A phenylalanine stands out from a helix of the dynein light chain from Steinernema, a greasy ring in a site otherwise rich in charged side chains. This protein is our target, and the binder is an antibody Fv.

Target sequence: MADAHMSIVKSTLTPTQKSFAIQCASESLEMYANNKSQLYKRIAREFNDKFGSGWQCCSDSDVECDEAICLKMDSTNIVIFKRKK

Starting binder: VH: QVQLVESGAEVKKPGSSVKVSCKASGGSSSLFTASWVRQAPGQGPEWMGGIIPILDEIKYAPKFQGRVTITADDFAGTVYMELSSLRSEDTAMYYCAKAGWFERTPILYVWGKGTTVTVSS VL: QSVLTQPPSVSAAPGQKVTISCSGSSSNIGSRYVSWYQQLPGTAPKLLIYDDDDRPSGIPDRFSGSKSGTSATLGITGLQTGDEADYYCGTSDSSLGNSAVFGGGTKLTVL

Co-folded model of the target and the binder:
């Protein structure tokens, strides 16, 4: 796990989804420190496996979505979201 | 740089119990998703169980169900494994590991150095 | 006896390529992601490959993983004497309550 502080910048997710997002992001950052494309891909896959299809993950906080959490650790933004239909 | 530190080696008699602790060093004292794995001399690793403390989820391998208890202490930032009714075949190296347990398959991406439990009369 | 079967040993010369197989079933490798672990003599296992073919940070690309059907393969190219170790495949098994399972291991000797 990364030792740096992770903060929640914004969230509209349920408490269970939020807890899973924090854990998943922390573990994925530890595994993919130097490969951000794999980082986001893994986080999205884990969220879809846990909570059903439609979840995406990227660094861009400007996405238009119904449900999202935005996490920040150091210079890395992690946005987990479900796009509007 | 983050390492897992298990409690020290133990020698136990048959029929007794052992409780091993595990804590991450060199960082925050946050709890983590953990697995416990043992390895008898000359053999492959054997998964005993795991815990996702932030979700209150615990799973045990069927072989150890009823003898193993995995717990976590938020204030101590520590994960524990207790194995009861010890027998000589429980002599092994015991590891804790950070696990990515999201899809039914744990990924053990950080391992402790392990601690020896010896069961002898 | 593990539900995942690996050859007990493989060997090759420095600079060569070796593959290590892991055979399972539809309840494990056939439906679940596979990881590979390296255990150097006297040390704890270390993750080499996860999710069938992904490498964590710090693992060189001469280590590769693949999966076909109910079998997984670890490939190691450019063998070095420091690669002498035991190698284990790992996954989970639905018939064992979704427990994690490991292969019995393969000892790699670099001659």
């Amino acid at each position: 796990m990364a030792d740096a502080h992770m903060s929640i910048v914004k969230s509209t997710l349920t408490p269970t989804q939020k807890s899973f997002a924090i854990q998943c992001a922390s573990e994925s950052l530890e595994m993919y420190a130097n490969n951000k494309s794999q980082l986001y891909k893994r986080i999205a896959r884990e969220f879809n496996d846990k909570f059903g299809s439609g979840w995406q993950c990227c660094s861009d906080s400007d996405v238009e979505c119904d449900e999202a959490i935005c996490l920040k650790m150091d210079s890395t933004n992690i946005v987990i979201f479900k796009r509007k239909k | 740089q983050v390492q897992l530190v298990e409690s020290g080696a133990e020698v136990k008699k048959p029929g007794s119990s052992v409780k091993v602790s595990c804590k991450a060093s060199g960082g925050s004292s946050s709890l983590f998703t953990a697995s416990w794995v043992r390895q008898a001399p000359g053999q492959g690793p054997e998964w005993m169980g795991g815990i996702i403390p932030i979700l209150d989820e615990i799973k045990y391998a069927p072989k150890f169900q009823g003898r193993v208890t995995i717990t976590a202490d938020d204030f101590a930032g520590t994960v524990y494994m207790e194995l009861s009714s010890l027998r000589s075949e429980d002599t092994a190296m015991y590891y804790c590991a950070k696990a990515g347990w999201f899809e039914r398959t744990p990924i053990l991406y950080v391992w402790g150095k392990g601690t020896t439990v010896t069961v002898s009369s | 006896q593990s539900v995942l079967t690996q050859p007990p040993s493989v060997s090759a010369a420095p600079g060569q390529k070796v593959t290590i197989s892991c055979s399972g079933s539809s309840s494990n490798i056939g439906s679940r992601y596979v990881s590979w672990y390296q255990q150097l003599p006297g040390t704890a296992p270390k993750l080499l490959i996860y999710d069938d073919d992904d490498r964590p940070s710090g693992i060189p690309d001469r280590f590769s993983g693949s999966k076909s059907g109910t079998s997984a393969t670890l490939g190691i190219t450019g063998l070095q004497t420091g690669d002498e170790a035991d190698y284990y495949c790992g996954t989970s098994d639905s018939s064992l309550g979704n427990s994690a399972v490991f292969g019995g291991g393969t000892k790699l000797t670099v001659l």

All structures and binding outcomes here are computed, and none is measured. The prefixes H: and L: mark the binder's heavy and light chains, each numbered sequentially, and unprefixed residues belong to the target. Each variant is compared with its parent, the best design so far.

At the start, H:Leu55 rests against that phenylalanine, Phe20, and H:Tyr109 lies across Glu27, Glu30 and Met31. Salt bridges join H:Glu57 to Lys50, H:Lys98 to Glu30, and L:Asp51 to Arg42 and Arg45.

## Variant 1

H:F32N, in CDR-H1, is predicted to be a neutral change. The phenylalanine only grazes Gln23, whereas the asparagine hydrogen-bonds to Ser26 and makes a backbone hydrogen bond with Gln23. H:Glu103 also gains a salt bridge to Lys50. New polar contacts may merely repay the cost of displacing water, and the parent stays.

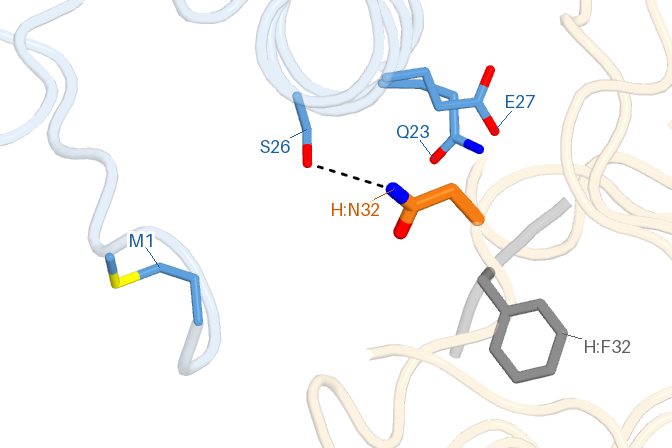
H:F32N near Gln23, Ser26 and Glu27, with the old side chain gray, the new one orange and target residues blue. Here and below, any dashes link polar atoms that lie close in one sampled model; the text follows the consensus of the predictions, so the two can differ.

## Variant 2

H:G26R with H:Y109S leaves a weaker predicted binder. H:Gly26 in CDR-H1 hardly reaches Asp3, but H:Tyr109 in CDR-H3 covers Glu27, Glu30 and Met31 and hydrogen-bonds to Glu30. The variant has no reliable pose, so its contacts cannot be read. Losing the ring is a plausible cause, though the arginine may contribute.

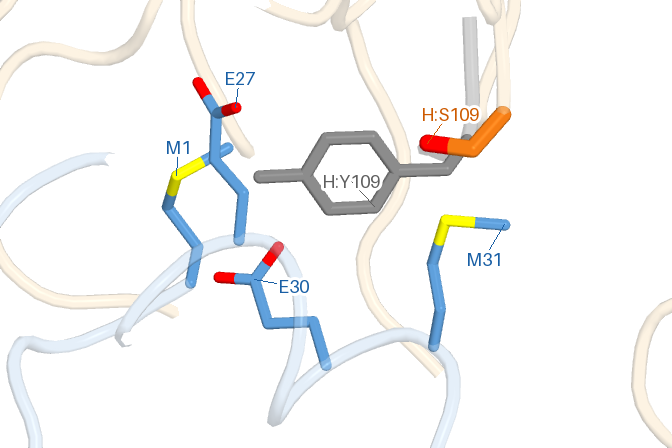
H:Y109S beside Glu27, Glu30 and Met31.

## Variant 3

With H:L55I and H:F102Y, computed binding comes out about equal to the parent's. In CDR-H2, isoleucine meets Phe20 as leucine does, suggesting that either hydrophobic shape serves. Position 102 in CDR-H3 goes from brushing Arg42 and Glu46 to having no lasting contact. Neither mutation is kept.

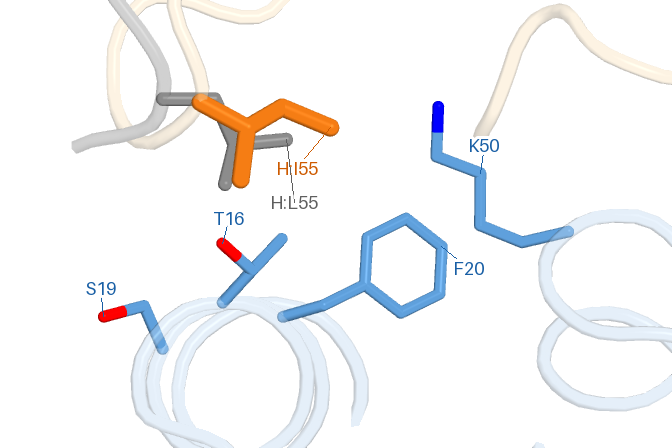
H:L55I with Thr16, Ser19, Phe20 and Lys50.

## Variant 4

The calculations indicate that H:Y109R with L:Y33V disfavors complex formation. Arginine might seem a natural partner for Glu27 and Glu30, but it gives up the ring that lies against them and Met31. The CDR-L1 tyrosine has only marginal contact with Arg45 in the parent. The new pose is too uncertain to show which change matters.

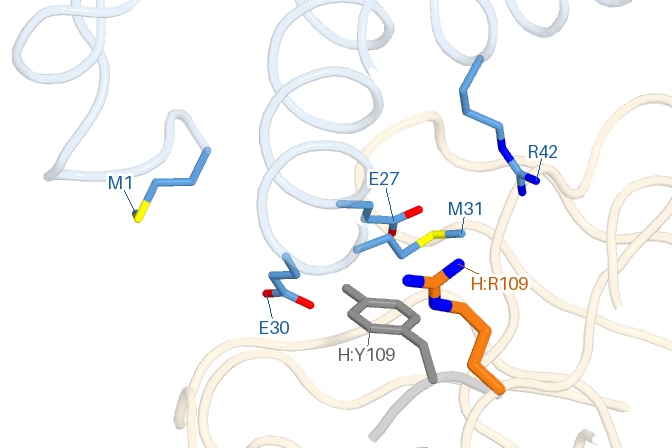
H:Y109R with Glu27, Glu30, Met31 and Arg42.

## Variant 5

With H:W101G, the predicted affinity rises. The CDR-H3 tryptophan has no persistent target contact, and the glycine only skims Arg42 and Glu46. The gains lie further along the loop, where H:Glu103 forms a salt bridge with Lys50 and H:Arg104 with Asp49. Removing the bulky ring probably lets the loop settle against this helix. This variant becomes the parent.

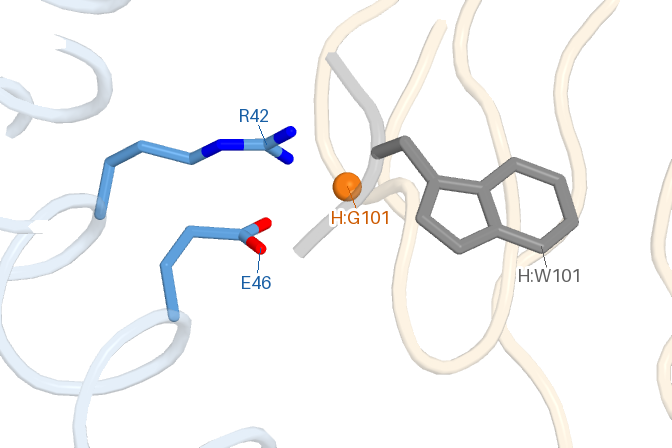
H:W101G near Arg42 and Glu46, with the old binder laid onto the new pose.

## Variant 6

H:I107W with H:Y109K is a large predicted setback. In the parent, both CDR-H3 residues touch Met31, and the tyrosine also bonds to Glu30. No dependable pose emerges for the variant. Tryptophan may crowd Met31 while lysine covers it poorly, but the effects cannot be separated.

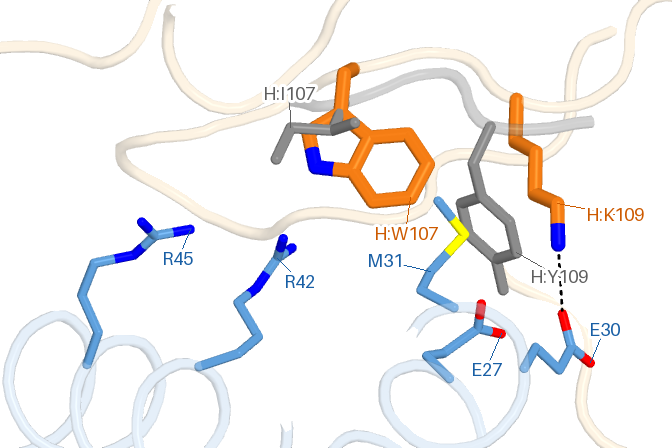
H:I107W and H:Y109K with Glu27, Glu30, Met31, Arg42 and Arg45.

## Variant 7

H:L31H with H:Y109I leaves the binder weaker in the model. In CDR-H1, histidine turns a glancing contact with Gln23 into a backbone hydrogen bond. Isoleucine still reaches Met31 but loses both the packing and the hydrogen bond with Glu30, and the H:Arg104 bridge to Asp49 goes too. Hydrophobicity alone seems insufficient at 109, although the histidine could share the blame.

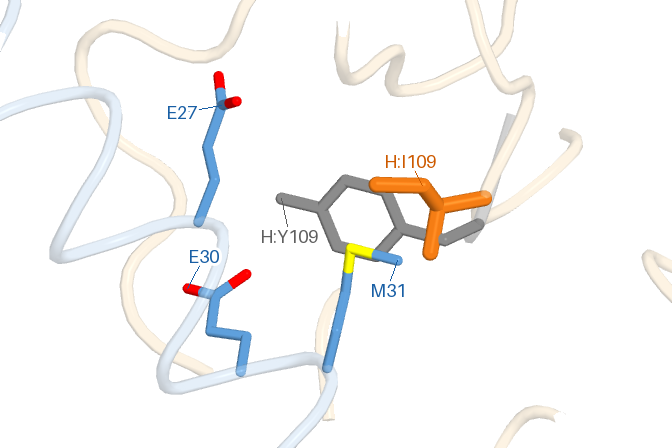
H:Y109I beside Glu27, Glu30 and Met31.

## Variant 8

With H:I54V and L:Y50D, predicted binding comes out stronger than the parent's. The CDR-H2 valine retains isoleucine's contacts with Ser19 and Gln23. In the light-chain framework, aspartate gives up the ring's packing against Tyr32, yet still hydrogen-bonds to it and touches Met31. Backbone hydrogen bonds appear from H:Thr33 to Glu27 and from L:Ser57 to Met31.

An acid may suit this spot because Arg42 is nearby, but neither mutation is tested alone. Both are carried forward.

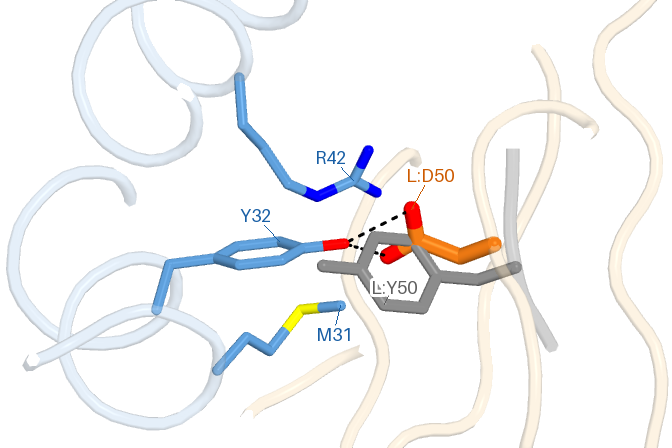
L:Y50D with Met31, Tyr32 and Arg42.

## Variant 9

The calculations find H:L31T neutral toward complex formation. Leucine and threonine alike make only fleeting contact with Gln23, so this side chain probably contributes little. The parent stays.

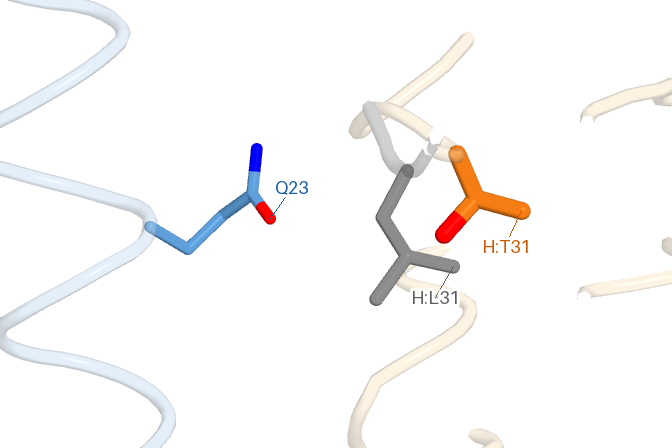
H:L31T near Gln23.

## Variant 10

With H:T105D, the modelled affinity stays about where it was. The CDR-H3 threonine has no regular partner, and the aspartate comes near the like-charged Asp49. Water may screen that repulsion, or a new hydrogen bond from L:Ser57 to the Ala33 backbone may offset it. The mutation is not kept.

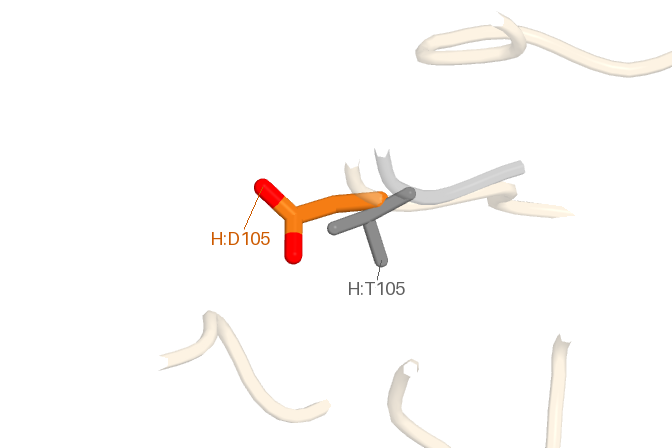
H:T105D, with no target residue close enough to draw.

## Variant 11

L:Y33I amounts to a neutral change in the prediction. In the present parent, the tyrosine lies against Arg45 and hydrogen-bonds to it, while isoleucine does neither. The pose shifts: H:Phe32 gains contact with Glu27 and H:Ile52 with Phe20, as H:Arg104 lets go of Asp49. These exchanges may cancel, and the parent stays.

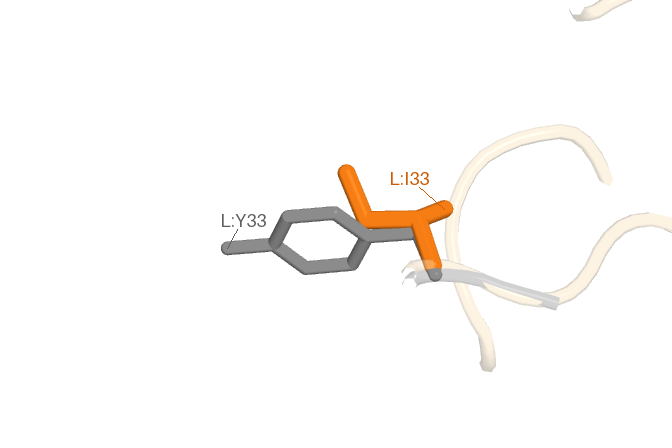
L:Y33I with the old binder laid onto the new pose and no target residue close enough to draw.

## Variant 12

H:F32H with H:E57R leaves a much weaker predicted binder. Position 32 loses only faint contacts with Gln23 and Glu27, and H:Thr33 loses its backbone bond to Glu27. In CDR-H2, arginine replaces the salt bridge to Lys50 with two positive charges side by side. Since position 32 tolerates asparagine in variant 1, the charge reversal is the likelier cause.

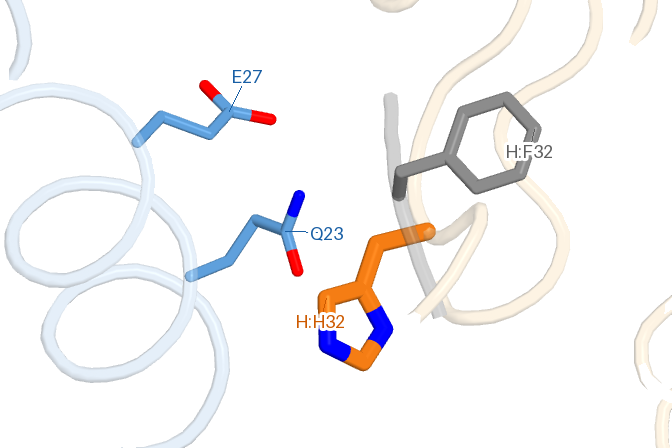
H:F32H near Gln23 and Glu27.

## Variant 13

With L:Y33F, expected binding comes out about level with the parent's. The ring still lies against Arg45, but the hydrogen bond goes with the hydroxyl. Together with variant 11, this suggests that the bond is dispensable. The tyrosine stays.

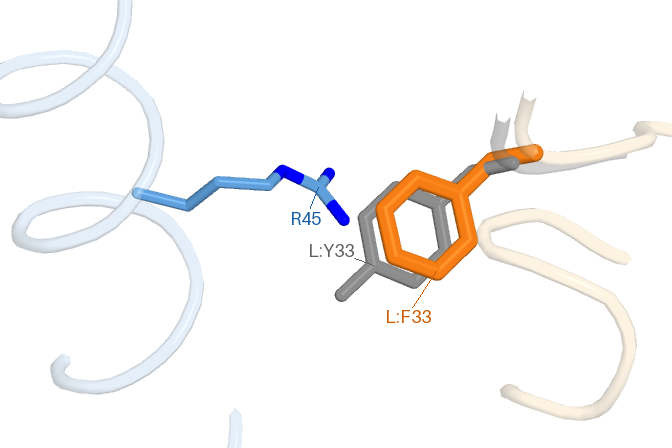
L:Y33F beside Arg45.

## Variant 14

The calculations indicate that H:V54T with H:E57W strongly disfavors complex formation. Threonine, similar in shape to valine but polar, hardly meets Ser19 and Gln23. Tryptophan only brushes Lys50 and cannot form the salt bridge. As in variant 12, a large loss accompanies removal of H:Glu57, though again another mutation is present and the H:Thr33 backbone bond is lost.

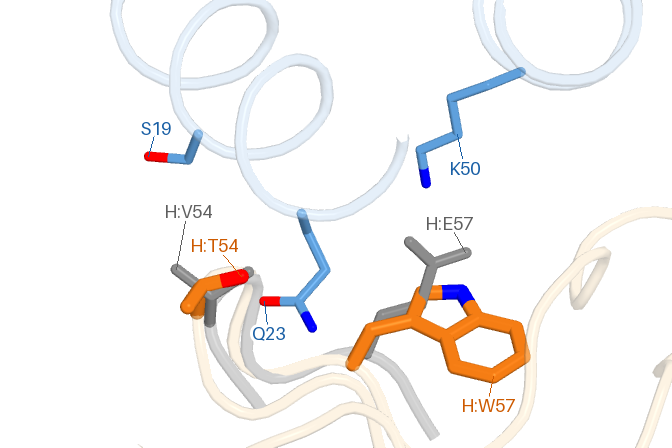
H:V54T and H:E57W with Ser19, Gln23 and Lys50.

## Variant 15

With H:T33H, the computed affinity falls. The CDR-H1 threonine makes both backbone and side-chain hydrogen bonds with Glu27. Histidine keeps a hydrogen bond and adds packing against Gln23 and Glu27, but loses the backbone bond. The larger ring may hold the loop off the helix, so extra contact need not mean a better fit.

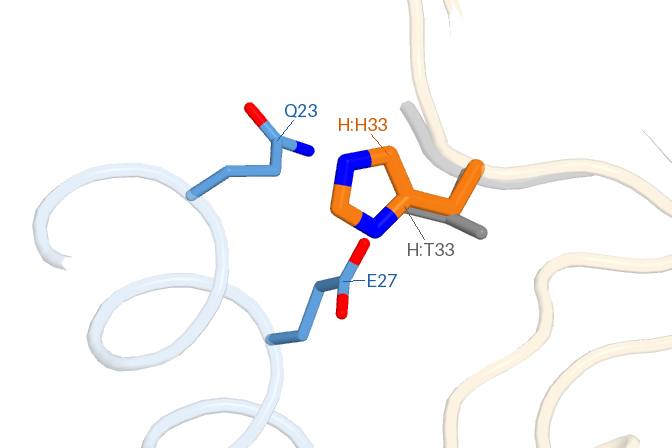
H:T33H with Gln23 and Glu27.

## Variant 16

H:L55D is a predicted setback. Leucine covers Phe20, while aspartate finds no stable partner. The H:Thr33 bonds to Glu27 and the H:Glu57 bridge to Lys50 also disappear, despite a new bridge from L:Asp54 to Arg45. A carboxylate is costly to bury against a phenyl ring, which probably loosens this side of the interface.

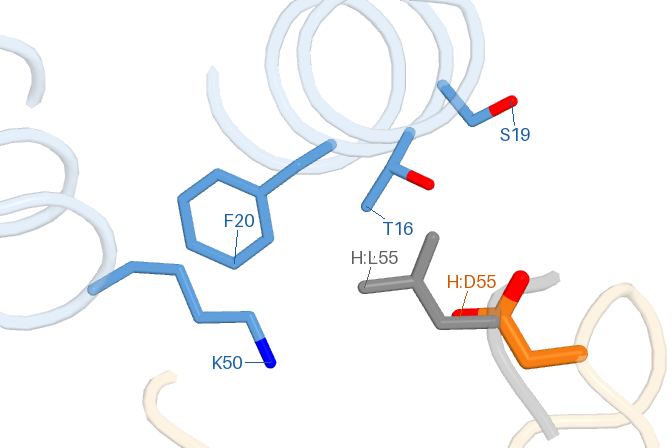
H:L55D with Thr16, Ser19, Phe20 and Lys50.

## Variant 17

H:G100I with H:E103Y leaves the binder stronger in the prediction. Where glycine scarcely meets the target, isoleucine fits against Glu27, Ser28, Arg42 and Glu46, spanning two helices. Tyrosine gives up the salt bridge to Lys50 but keeps contact with Asp49 and Lys50 and extends to Phe20, which H:Ile52 now touches too.

Charged residues have nonpolar stems, and covering these and Phe20 plausibly outweighs the lost bridge. The credit cannot be divided between these CDR-H3 mutations, and both enter the parent.

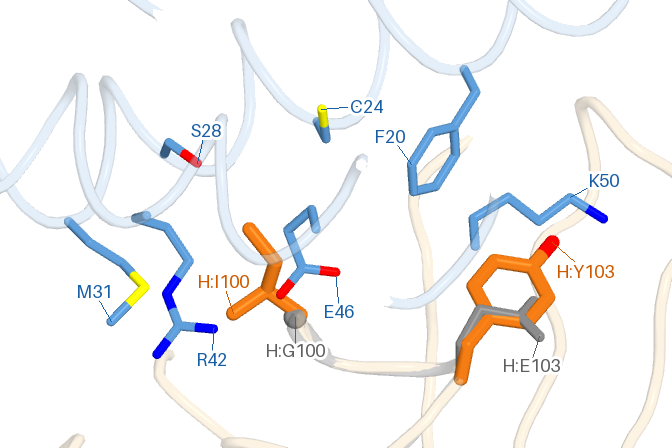
H:G100I and H:E103Y among Phe20, Cys24, Ser28, Met31, Arg42, Glu46 and Lys50.

## Variant 18

With H:L55V and H:G101L, modelled binding comes out far weaker than the parent's. The shorter valine almost loses Phe20. At 101, glycine's backbone hydrogen bond to Glu46 gives way to one with Glu27, as leucine presses against Phe20, Gln23 and Cys24. H:Ile52 and H:Tyr103 both leave Phe20. The leucine seems to reposition the loop, consistent with variant 5, but the valine may also contribute.

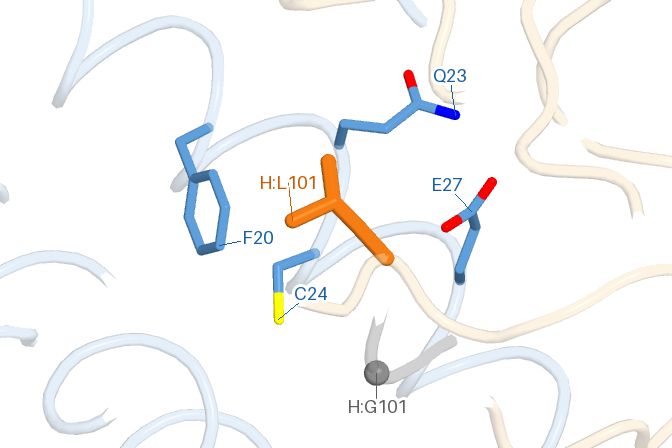
H:G101L with Phe20, Gln23, Cys24 and Glu27, the old binder laid onto the new pose.

## The resulting design

The best design is variant 17, carrying H:I54V, H:G100I, H:W101G, H:E103Y and L:Y50D. It is predicted to bind far better than the starting design, and its interface is modelled with confidence.

Final binder: VH: QVQLVESGAEVKKPGSSVKVSCKASGGSSSLFTASWVRQAPGQGPEWMGGIIPVLDEIKYAPKFQGRVTITADDFAGTVYMELSSLRSEDTAMYYCAKAIGFYRTPILYVWGKGTTVTVSS VL: QSVLTQPPSVSAAPGQKVTISCSGSSSNIGSRYVSWYQQLPGTAPKLLIDDDDDRPSGIPDRFSGSKSGTSATLGITGLQTGDEADYYCGTSDSSLGNSAVFGGGTKLTVL

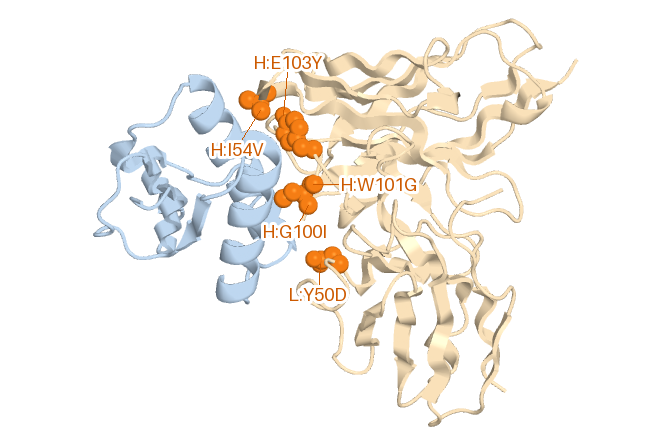
The final complex, with the target pale blue, the binder pale orange and side chains that differ from the start as orange spheres.

## What this target wants

The predictions favor hydrophobic cover for Phe20, supplied by H:Ile52, H:Tyr103 and leucine or isoleucine at H:55. In CDR-H3, they favor isoleucine at H:100 between the helices (tested only alongside H:Tyr103), followed by glycine at H:101. Tyrosine at H:109 appears to suit Glu30 and Met31 by offering both a ring and a hydroxyl. Every replacement fares worse, though each comes with a second mutation.

Around this core, the models favor a small hydrogen-bonding residue at H:33 for Glu27, and complementary charges: H:Glu57 for Lys50 and H:Lys98 for Glu30. On the light chain, L:Asp50 ends up paired with Arg42, L:Asp51 with Arg42 and Arg45, and L:Asp54 with Lys41, although these bridges are not tested individually. H:31, H:32, H:105 and L:33 accept the single substitutions tried without predicted gain.

The predictions argue against an acid facing Phe20, against losing or reversing the negative charge opposite Lys50 at H:57, against bulk at H:33 or H:101, and against trading away the H:109 tyrosine, even for a charge that looks complementary.